Mutating a nanobody against a helix-turn-helix protein

The target, a DNA-binding helix-turn-helix protein from Aneurinibacillus aneurinilyticus: MIPLIGKRIRGLRERKNWSQKELESRSGVPQTTISRLENDNSKNGASLNHLQKLADAFGITLNQLLEDEEEPKIA

The starting binder, a 124-residue nanobody: EVQLVESGGGLVQPGGSLRLSCAASGRDLFPTTVGWYRQAPGKGRELVAGIRTLRGTTGYADSVKGRFTISRDNAKNTLYLQMNSLRPEDTAVYYCAFSGYNVRDGYVYRADYWGQGTLVTVSS

This is the structural model for those sequences.
């Protein structure tokens, strides 16, 4: 199982053409935490405080950050 | 702990109708997608219909479009599947599923829950 929140964060960051360091600067969440969230395949929980800060940096609500993305069409 | 209880399955003739219900109970679940899946004997589980909870957007498998309608009663936390014009190939165990997140002690966890299933048999 792939953790959807990490893929969601990476996708939002990449659409804005931001590095992880740029996201750290905008959100206040450490780059090491961002890297772990984006690349961790575990089902461990994510800090609500960090997720809120990331949502704020992306200009969306926490609920919008946690929403599943539309499933891609079968290639 | 979230519990999902399906009901409404049974035996019905081709062309008939059934309405499936899924009652969700429990705590601290924030669903992002809710839906119905089915599994025919010897086949894999396939998505039948789903709702994205934030916007209320519905989706259906091509094989059921125009015949099945998914709906949700937000006040009762209940998911429905109205199945009309049933065909023998609709025979399957139908499962409801809630996907989303729990929040515990300041942490957000992904959570997926499934019901135990209700059998729908379409046969003359």
């Amino acid at each position: 199982m792939i953790p959807l929140i990490g893929k969601r964060i990476r996708g939002l960051r990449e659409r804005k053409n931001w590095s992880q360091k740029e996201l750290e600067s905008r959100s206040g969440v450490p780059q090491t935490t961002i890297s772990r969230l984006e690349n961790d395949n575990s089902k461990n929980g994510a800090s609500l405080n960090h997720l809120q800060k990331l949502a704020d940096a992306f200009g969306i609500t926490l609920n919008q950050l946690l929403e599943d993305e539309e499933e891609p069409k079968i290639a | 702990e979230v519990q999902l209880v399906e009901s409404g399955g049974g035996l019905v003739q081709p062309g008939g109708s059934l309405r499936l219900s899924c009652a969700a109970s429990g705590r601290d679940l924030f669903p992002t997608t809710v839906g119905w899946y089915r599994q025919a004997p010897g086949k894999g589980r396939e998505l039948v219909a789903g709702i994205r909870t934030l916007r209320g957007t519905t989706g259906y498998a091509d094989s059921v479009k125009g015949r099945f309608t998914i709906s949700r009663d937000n006040a009762k936390n209940t998911l429905y599947l109205q199945m009309n014009s049933l065909r023998p190939e609709d025979t399957a165990v139908y499962y409801c599923a809630f996907s989303g997140y729990n929040v515990r002690d300041g942490y957000v966890y992904r959570a997926d829950y499934w019901g135990q299933g209700t059998l729908v048999t379409v046969s003359s």

The site combines hydrophobic helix residues of the target (Leu4, Leu48, Leu51, Leu66), a loop around Gly45 and Ala46, and an acidic tail beginning at Glu67. At the start, the nanobody's CDR3 covers the leucines and the loop, while CDR1 and CDR2 meet the beginning of the tail. Every structure and outcome here is a computed prediction, and none comes from an assay.

Numbering runs sequentially along each chain, with no antibody scheme. Residues belong to the binder unless identified as the target's. Each variant is built on and compared with the current lead, initially the starting binder.

If Gly50→His + Arg104→Tyr were made, would predicted binding suffer?

Prediction: No, it would improve, and this variant becomes the current lead. In CDR2, His50 supplies a ring that rests against target Pro72, where glycine made no lasting contact. Framework Leu47 now meets target Pro72 and Ile74, and Arg55 forms a salt bridge with target Glu67. CDR3 position 104 stays off the target. A better-held tail is a plausible reason, though neither mutation is tested alone.

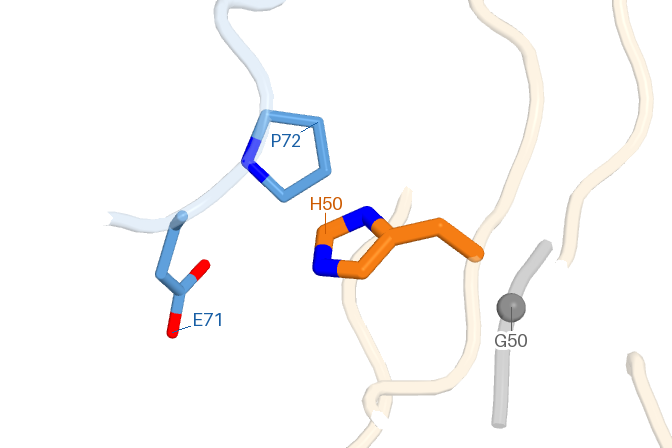
Gly50→His beside target Glu71 and Pro72, with the old side chain gray, the new one orange and target residues blue. Dashes in these pictures mark polar contacts in a single prediction; the description keeps to bonds found in a majority of the models.

What is the expected affinity change for the Val108→Asn variant?

Prediction: A large decrease. Val108 in CDR3 makes a backbone hydrogen bond with target Ala46 and nestles against target Leu48 and Leu51. With asparagine, no reliable binding arrangement emerges. A polar amide probably fits poorly among leucines, which offer it no side-chain hydrogen bonds.

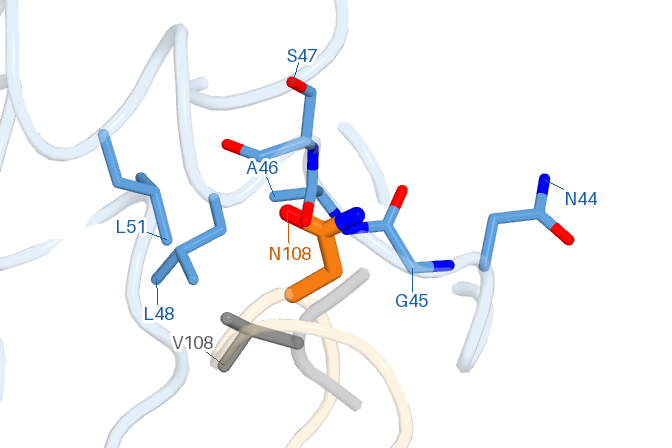
Val108→Asn laid onto the earlier design's pose, with target Ala46, Leu48 and Leu51.

What does Val103→Leu do to predicted affinity?

Prediction: Leaves it about where it was. The longer CDR3 side chain reaches target Leu48, which valine did not steadily touch, but an added hydrophobic contact need not bring a gain. The current lead keeps Val103.

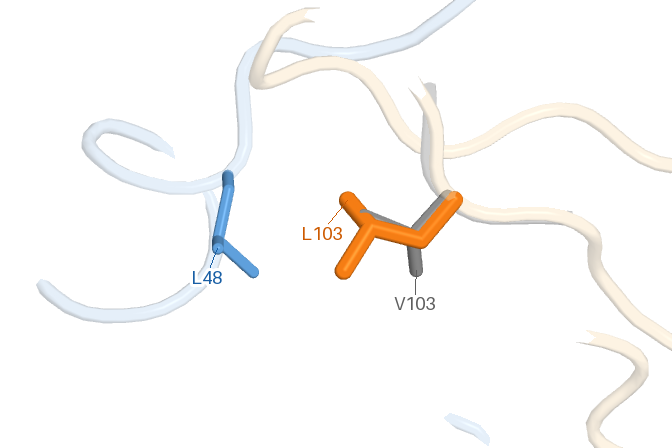
Val103→Leu near target Leu48.

Is Arg52→Glu + Ser99→Asn expected to be beneficial, detrimental or neutral?

Prediction: Strongly detrimental. Arg52 in CDR2 hydrogen-bonds to the backbone of target Asp68 and lies along target Glu71, while Ser99 in CDR3 has no regular partner. The variant cannot be placed with confidence. Glutamate would bring negative charge to an acidic tail, a likely cause, although Asn99 may contribute.

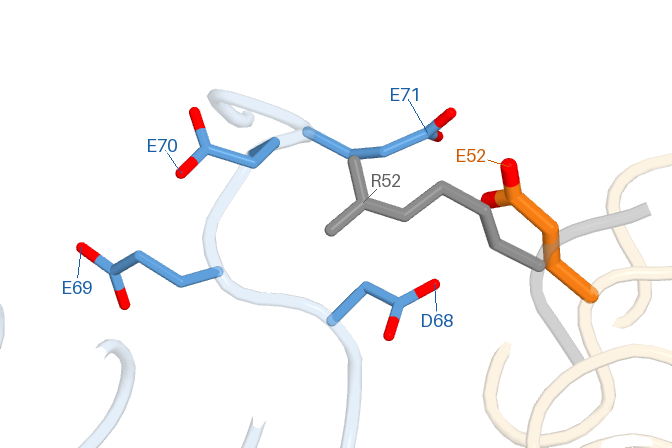
Arg52→Glu beside the target stretch from Asp68 to Glu71.

If Tyr101→Leu + Gly106→Ala were made, would modelled binding suffer?

Prediction: Yes, badly. In CDR3, Tyr101 touches target Ile5 and Leu66 and hydrogen-bonds to the Ile5 backbone, and Gly106 pairs its backbone with that of target Leu48. The variant's placement is uncertain. Leucine lacks the ring and hydroxyl, and alanine restricts the backbone, so either could be responsible.

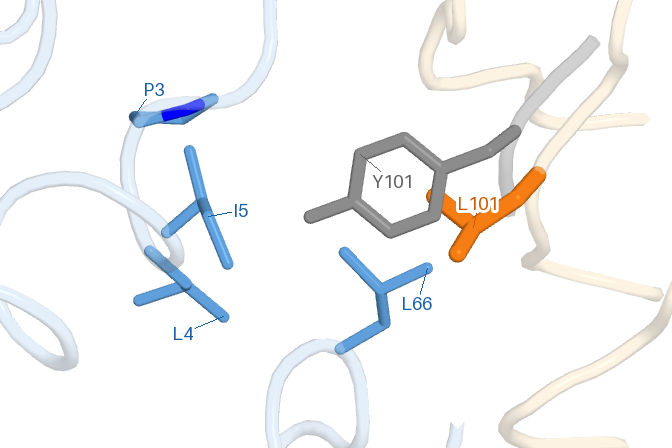
Tyr101→Leu among target Leu4, Ile5 and Leu66.

What affinity change is expected for His50→Gly + Thr53→Val?

Prediction: A decrease. The ring that met target Pro72 is gone, while Thr53 in CDR2 had no persistent contact to lose. No dependable pose is found, so blaming the missing histidine is only an inference.

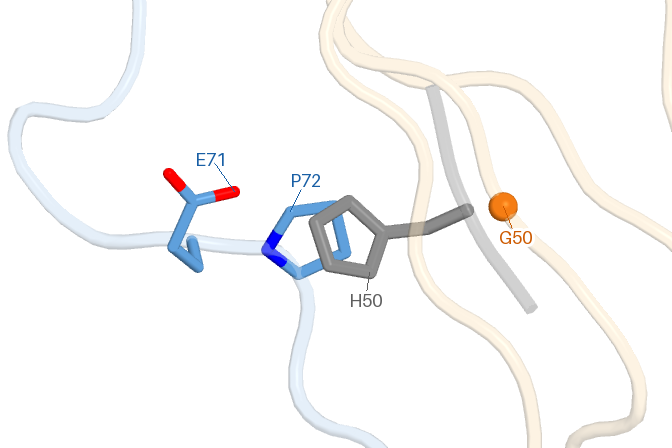
His50→Gly near target Glu71 and Pro72.

What does Thr33→Ser + Ser99→Asp do to computed affinity?

Prediction: Reduces it. Thr33 in CDR1 hydrogen-bonds to target Asp68, whereas serine only grazes target Pro72. Asp99 gains contact with target Ile2 but puts its negative charge near Asp68, so both mutations may unsettle that aspartate. Leu54 gains target Gln64, but the Arg55 salt bridge goes, as do the contacts of Leu47 with target Pro72 and Tyr101 with target Ile5.

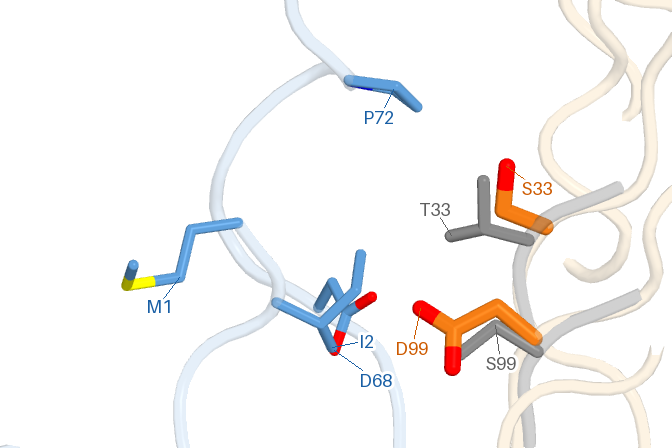
Thr33→Ser + Ser99→Asp with target Ile2, Asp68 and Pro72.

Which label is predicted for Arg55→Tyr: beneficial, detrimental or neutral?

Prediction: Neutral, so the current lead stays. Arg55 in CDR2 pairs with target Glu67 but also sits near the like charge of target Arg8. Tyrosine gives up both attraction and repulsion and hydrogen-bonds to target Gln64, apparently an even trade. Leu54 also gains Gln64, while Tyr101 loses target Ile5.

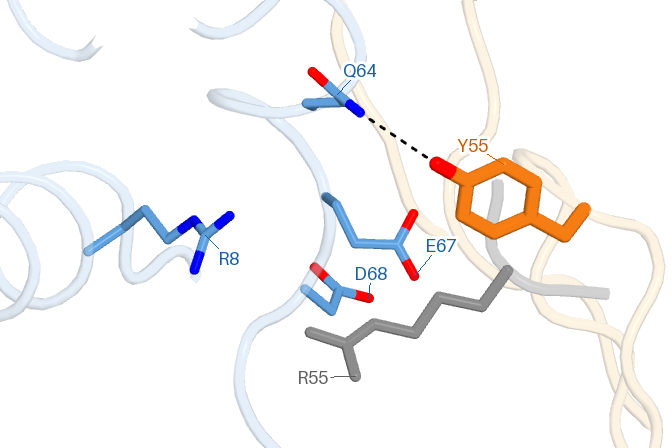
Arg55→Tyr with target Arg8, Gln64 and Glu67.

If His50→Gly + Asp112→Thr were made, would predicted binding suffer?

Prediction: Yes, it would. Position 50 loses target Pro72, and CDR3 position 112 loses target Met1. The hydrogen bonds from Thr32 and Thr33 to target Asp68 vanish, along with the Arg55 salt bridge. Both variants restoring Gly50 fall behind, suggesting that histidine helps hold the tail, though each carries another mutation.

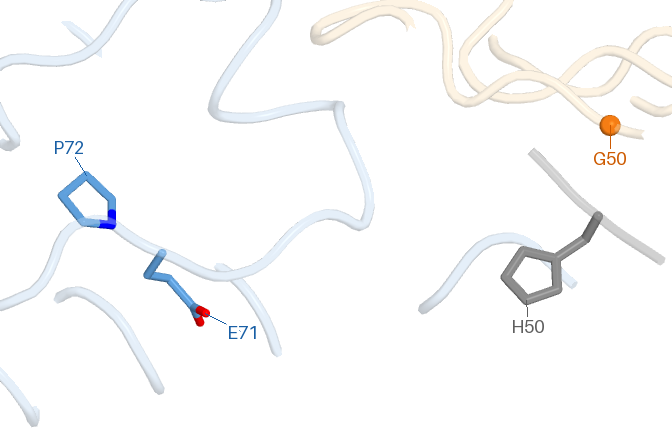
His50→Gly with target Glu71 and Pro72.

What is the expected affinity change for the Asp28→Met variant?

Prediction: An increase, making this the current lead. Neither residue at this CDR1 position stays in touch with the target, so the effect seems indirect. Nearby Phe30 now meets target Leu62, Val108 reaches target Leu66, and Leu54 moves from target Glu67 to Gln64, while Arg52 leaves target Glu71. The mutation may let CDR1 settle differently, or help by removing negative charge opposite an acidic region.

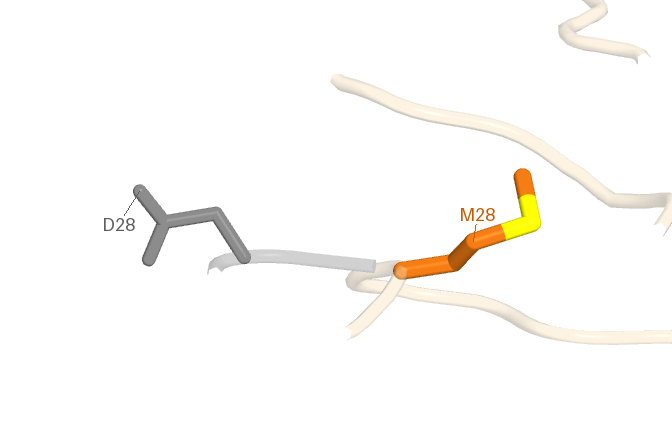
Asp28→Met, with the old binder laid onto the new pose and no target residue close enough to draw.

What does Thr53→Val + Arg55→Tyr do to modelled affinity?

Prediction: Raises it, and both mutations are carried forward. Tyr55 again trades the salt bridge with target Glu67 for a hydrogen bond to target Gln64. Position 53 remains out of contact, and Val108 loses target Leu66. Since Tyr55 alone was neutral earlier, the gain may depend on Val53 or on the Met28 background; the contacts do not explain it.

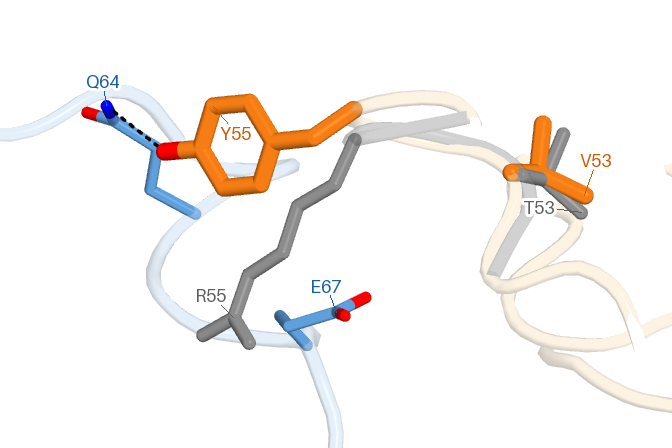
Thr53→Val + Arg55→Tyr with target Gln64 and Glu67.

Is Leu29→Asp + Tyr107→Ile expected to be beneficial, detrimental or neutral?

Prediction: Beneficial, and this becomes the current lead. In CDR3, Tyr107 lay against target Ala46 and Ser47, whereas isoleucine covers target Gly45 and Ala46. A compact hydrophobic side chain may suit these small loop residues. CDR1 position 29 has no lasting contact either way, but Asp29 could still share the credit.

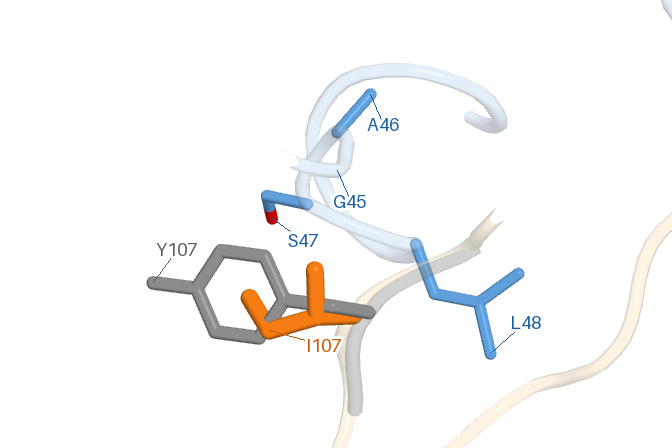
Tyr107→Ile beside the target stretch from Gly45 to Leu48.

If Leu54→His + Ile107→Asn were made, would computed binding suffer?

Prediction: Yes, severely. Leu54 in CDR2 rests on target Asn63 and Gln64; histidine keeps Asn63 but shifts to target Glu67, making a backbone hydrogen bond. Asn107 keeps target Ala46 but loses Gly45. Despite new contacts from Phe30, Thr32 and Tyr55, the hydrogen bonds of Thr33 to target Asp68 and Tyr55 to Gln64 break, as does Arg52's salt bridge with Glu67. Polar replacements may seat both loops less well.

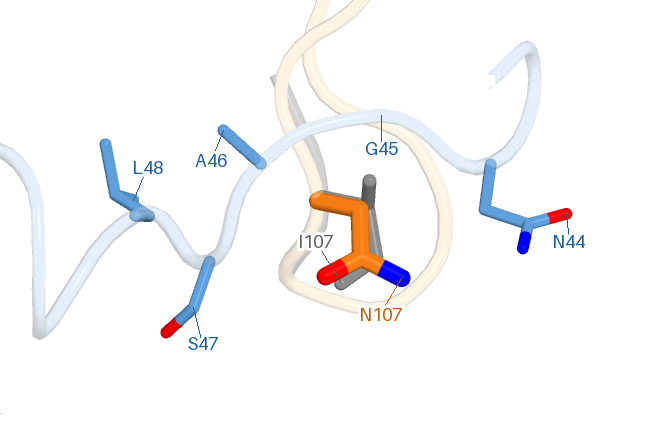
Ile107→Asn beside target Gly45, Ala46 and Ser47.

What affinity change is expected for Tyr101→Ile + Tyr109→Ala?

Prediction: A large decrease. These CDR3 tyrosines touch target Leu66 and Gly45, respectively, and neither smaller replacement keeps a contact. Thr33 also loses its bond to target Asp68. Val103 reaching target Leu48 and Arg110 reaching target Met1 do not compensate. The reach of one or both rings probably matters.

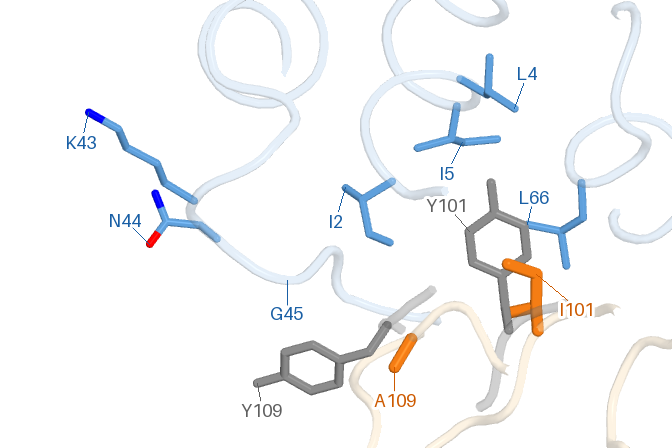
Tyr101→Ile + Tyr109→Ala with target Ile5, Asn44, Gly45 and Leu66.

What does Leu54→Ser + Gly106→Pro do to predicted affinity?

Prediction: Reduces it sharply. Serine only brushes target Asn63 and Glu67. Pro106 retains the backbone bond to target Leu48, but the nanobody shifts, Arg52 loses its links to target Glu67 and Glu70, and Tyr55 releases target Gln64. Lost bulk at 54 or a stiffer CDR3 could explain this.

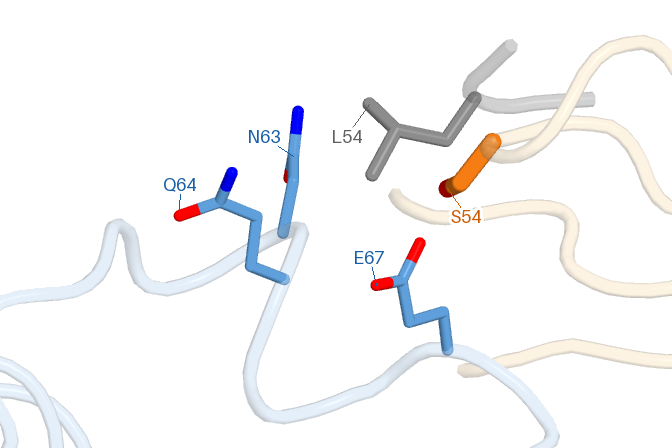
Leu54→Ser near target Asn63, Gln64 and Glu67.

Which label is predicted for Leu54→Asn + Ile107→Ser: beneficial, detrimental or neutral?

Prediction: Strongly detrimental. Asn54 hydrogen-bonds to target Glu67 but abandons target Asn63 and Gln64, and Ser107 keeps only target Gly45. Tyr55 moves from Gln64 to Glu67, and Arg52 loses the backbone of target Glu70. A new hydrogen bond apparently cannot repay the lost nonpolar contact.

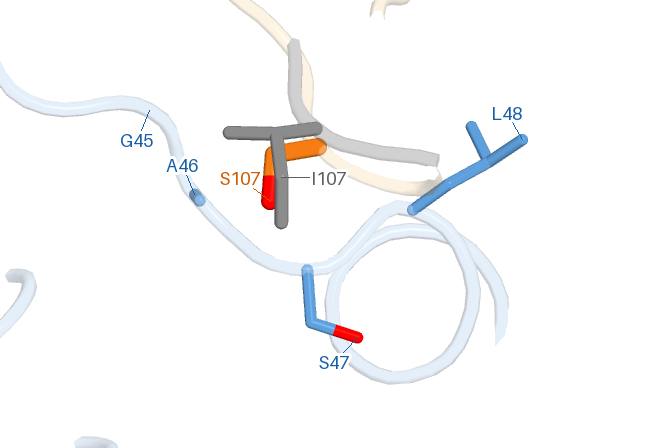
Ile107→Ser beside target Gly45 and Ala46.

If Leu54→Trp + Asp112→Ala were made, would modelled binding suffer?

Prediction: Yes, greatly. Tryptophan spans target Asn63, Gln64 and Glu67, while position 112 is out of contact before and after. Phe30 and Val103 gain target Leu48, but hydrogen bonds from Thr33, Arg52 and Tyr55 to target Asp68, Glu70 and Gln64 are lost. The bulky ring may displace its neighbors, suggesting that position 54 needs fit as well as hydrophobicity, though Ala112 may contribute.

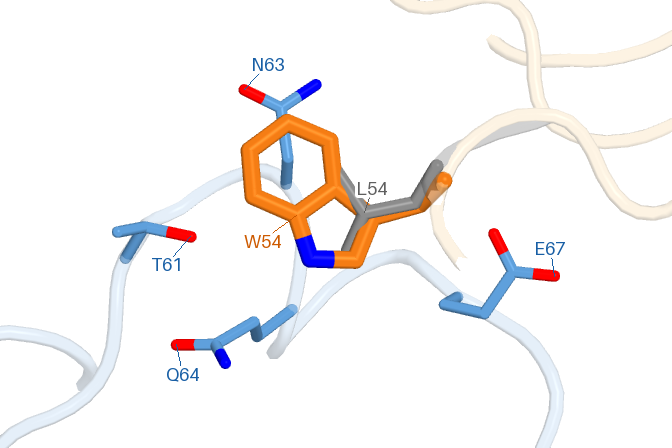
Leu54→Trp with target Asn63, Gln64 and Glu67.

What is the expected affinity change for the Phe30→Tyr + Tyr55→Lys variant?

Prediction: None to speak of, so neither mutation is kept. Tyr30 covers target Leu62, Asn63 and Leu66 just as phenylalanine does. Lys55 gives up the bond to target Gln64 and lies against target Glu67, while Arg52 exchanges its Glu67 salt bridge for contact with target Glu71. Neither lost interaction seems indispensable.

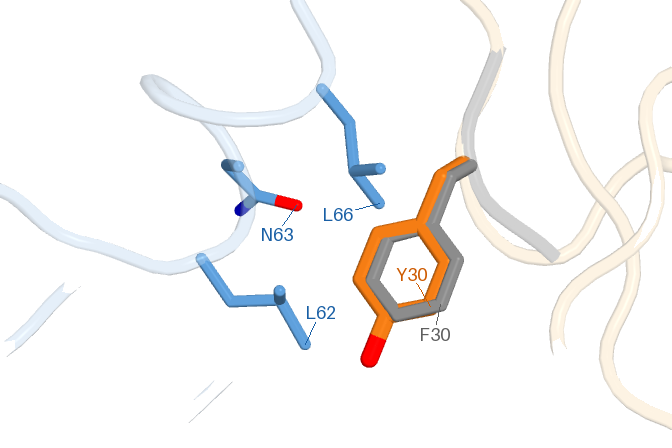
Phe30→Tyr against target Leu62, Asn63 and Leu66.

What does Leu54→His + Tyr55→Asn do to computed affinity?

Prediction: Reduces it. His54 leaves target Asn63 and Gln64 for Glu67, Asn55 finds no stable partner, and Arg52 loses its salt bridge. With both positions off Gln64, CDR2 probably holds that helix less well.

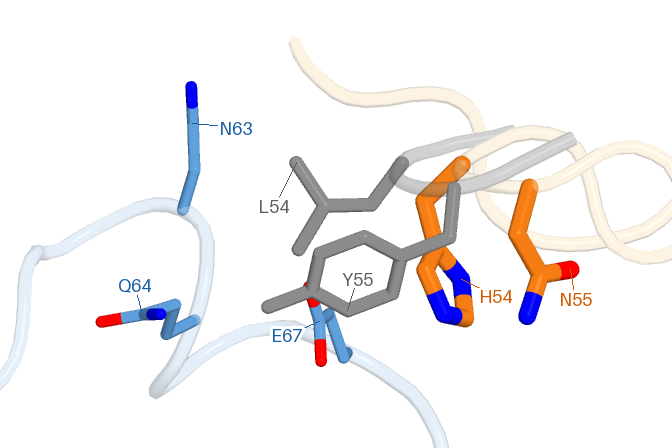
Leu54→His + Tyr55→Asn with target Asn63, Gln64 and Glu67.

The best design overall carries Asp28→Met + Leu29→Asp + Gly50→His + Thr53→Val + Arg55→Tyr + Arg104→Tyr + Tyr107→Ile. It is predicted to bind far better than the start, with moderate confidence in the modelled interface.

Its sequence: EVQLVESGGGLVQPGGSLRLSCAASGRMDFPTTVGWYRQAPGKGRELVAHIRVLYGTTGYADSVKGRFTISRDNAKNTLYLQMNSLRPEDTAVYYCAFSGYNVYDGIVYRADYWGQGTLVTVSS

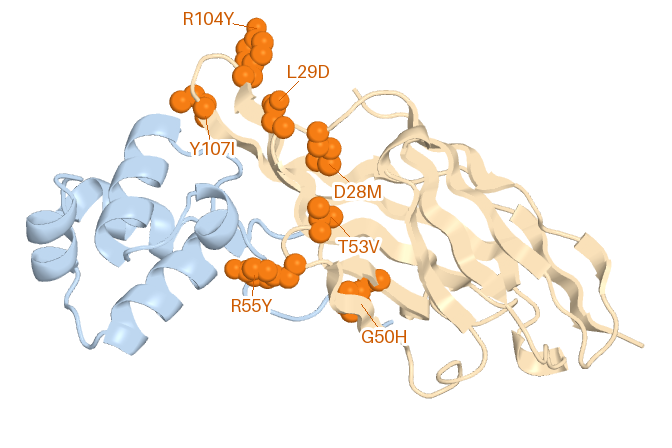
The whole final complex, target pale blue and binder pale orange, with side chains that differ from the start as orange spheres.

On the target's hydrophobic surface and loop, the predictions favor nonpolar side chains supported by backbone pairing. Val108 against target Leu48 and Leu51 is the clearest case, with Gly106 and Val108 supplying the backbone bonds. Evidence from paired mutations also favors isoleucine at 107, tyrosines at 101 and 109, and an aromatic ring at 30. Leucine appears to suit 54, since every smaller, more polar or bulkier replacement tried belongs to a variant that falls behind.

Along the acidic tail, the predictions favor hydrogen-bond donors and positive charge: Thr32, Thr33 and Arg110 at target Asp68, and Arg52 at target Glu67 and the tail backbone. His50 and Leu47 cover target Pro72. Position 55 accepts arginine, tyrosine or lysine, and Met28 helps without direct contact.

The predictions argue against asparagine at 108 and, less directly, against acidic residues at 52 or 99, polar residues at 107, and replacing Gly106, His50 or Leu54. They give little reason to add a contact that disturbs the existing grip on the target's tail.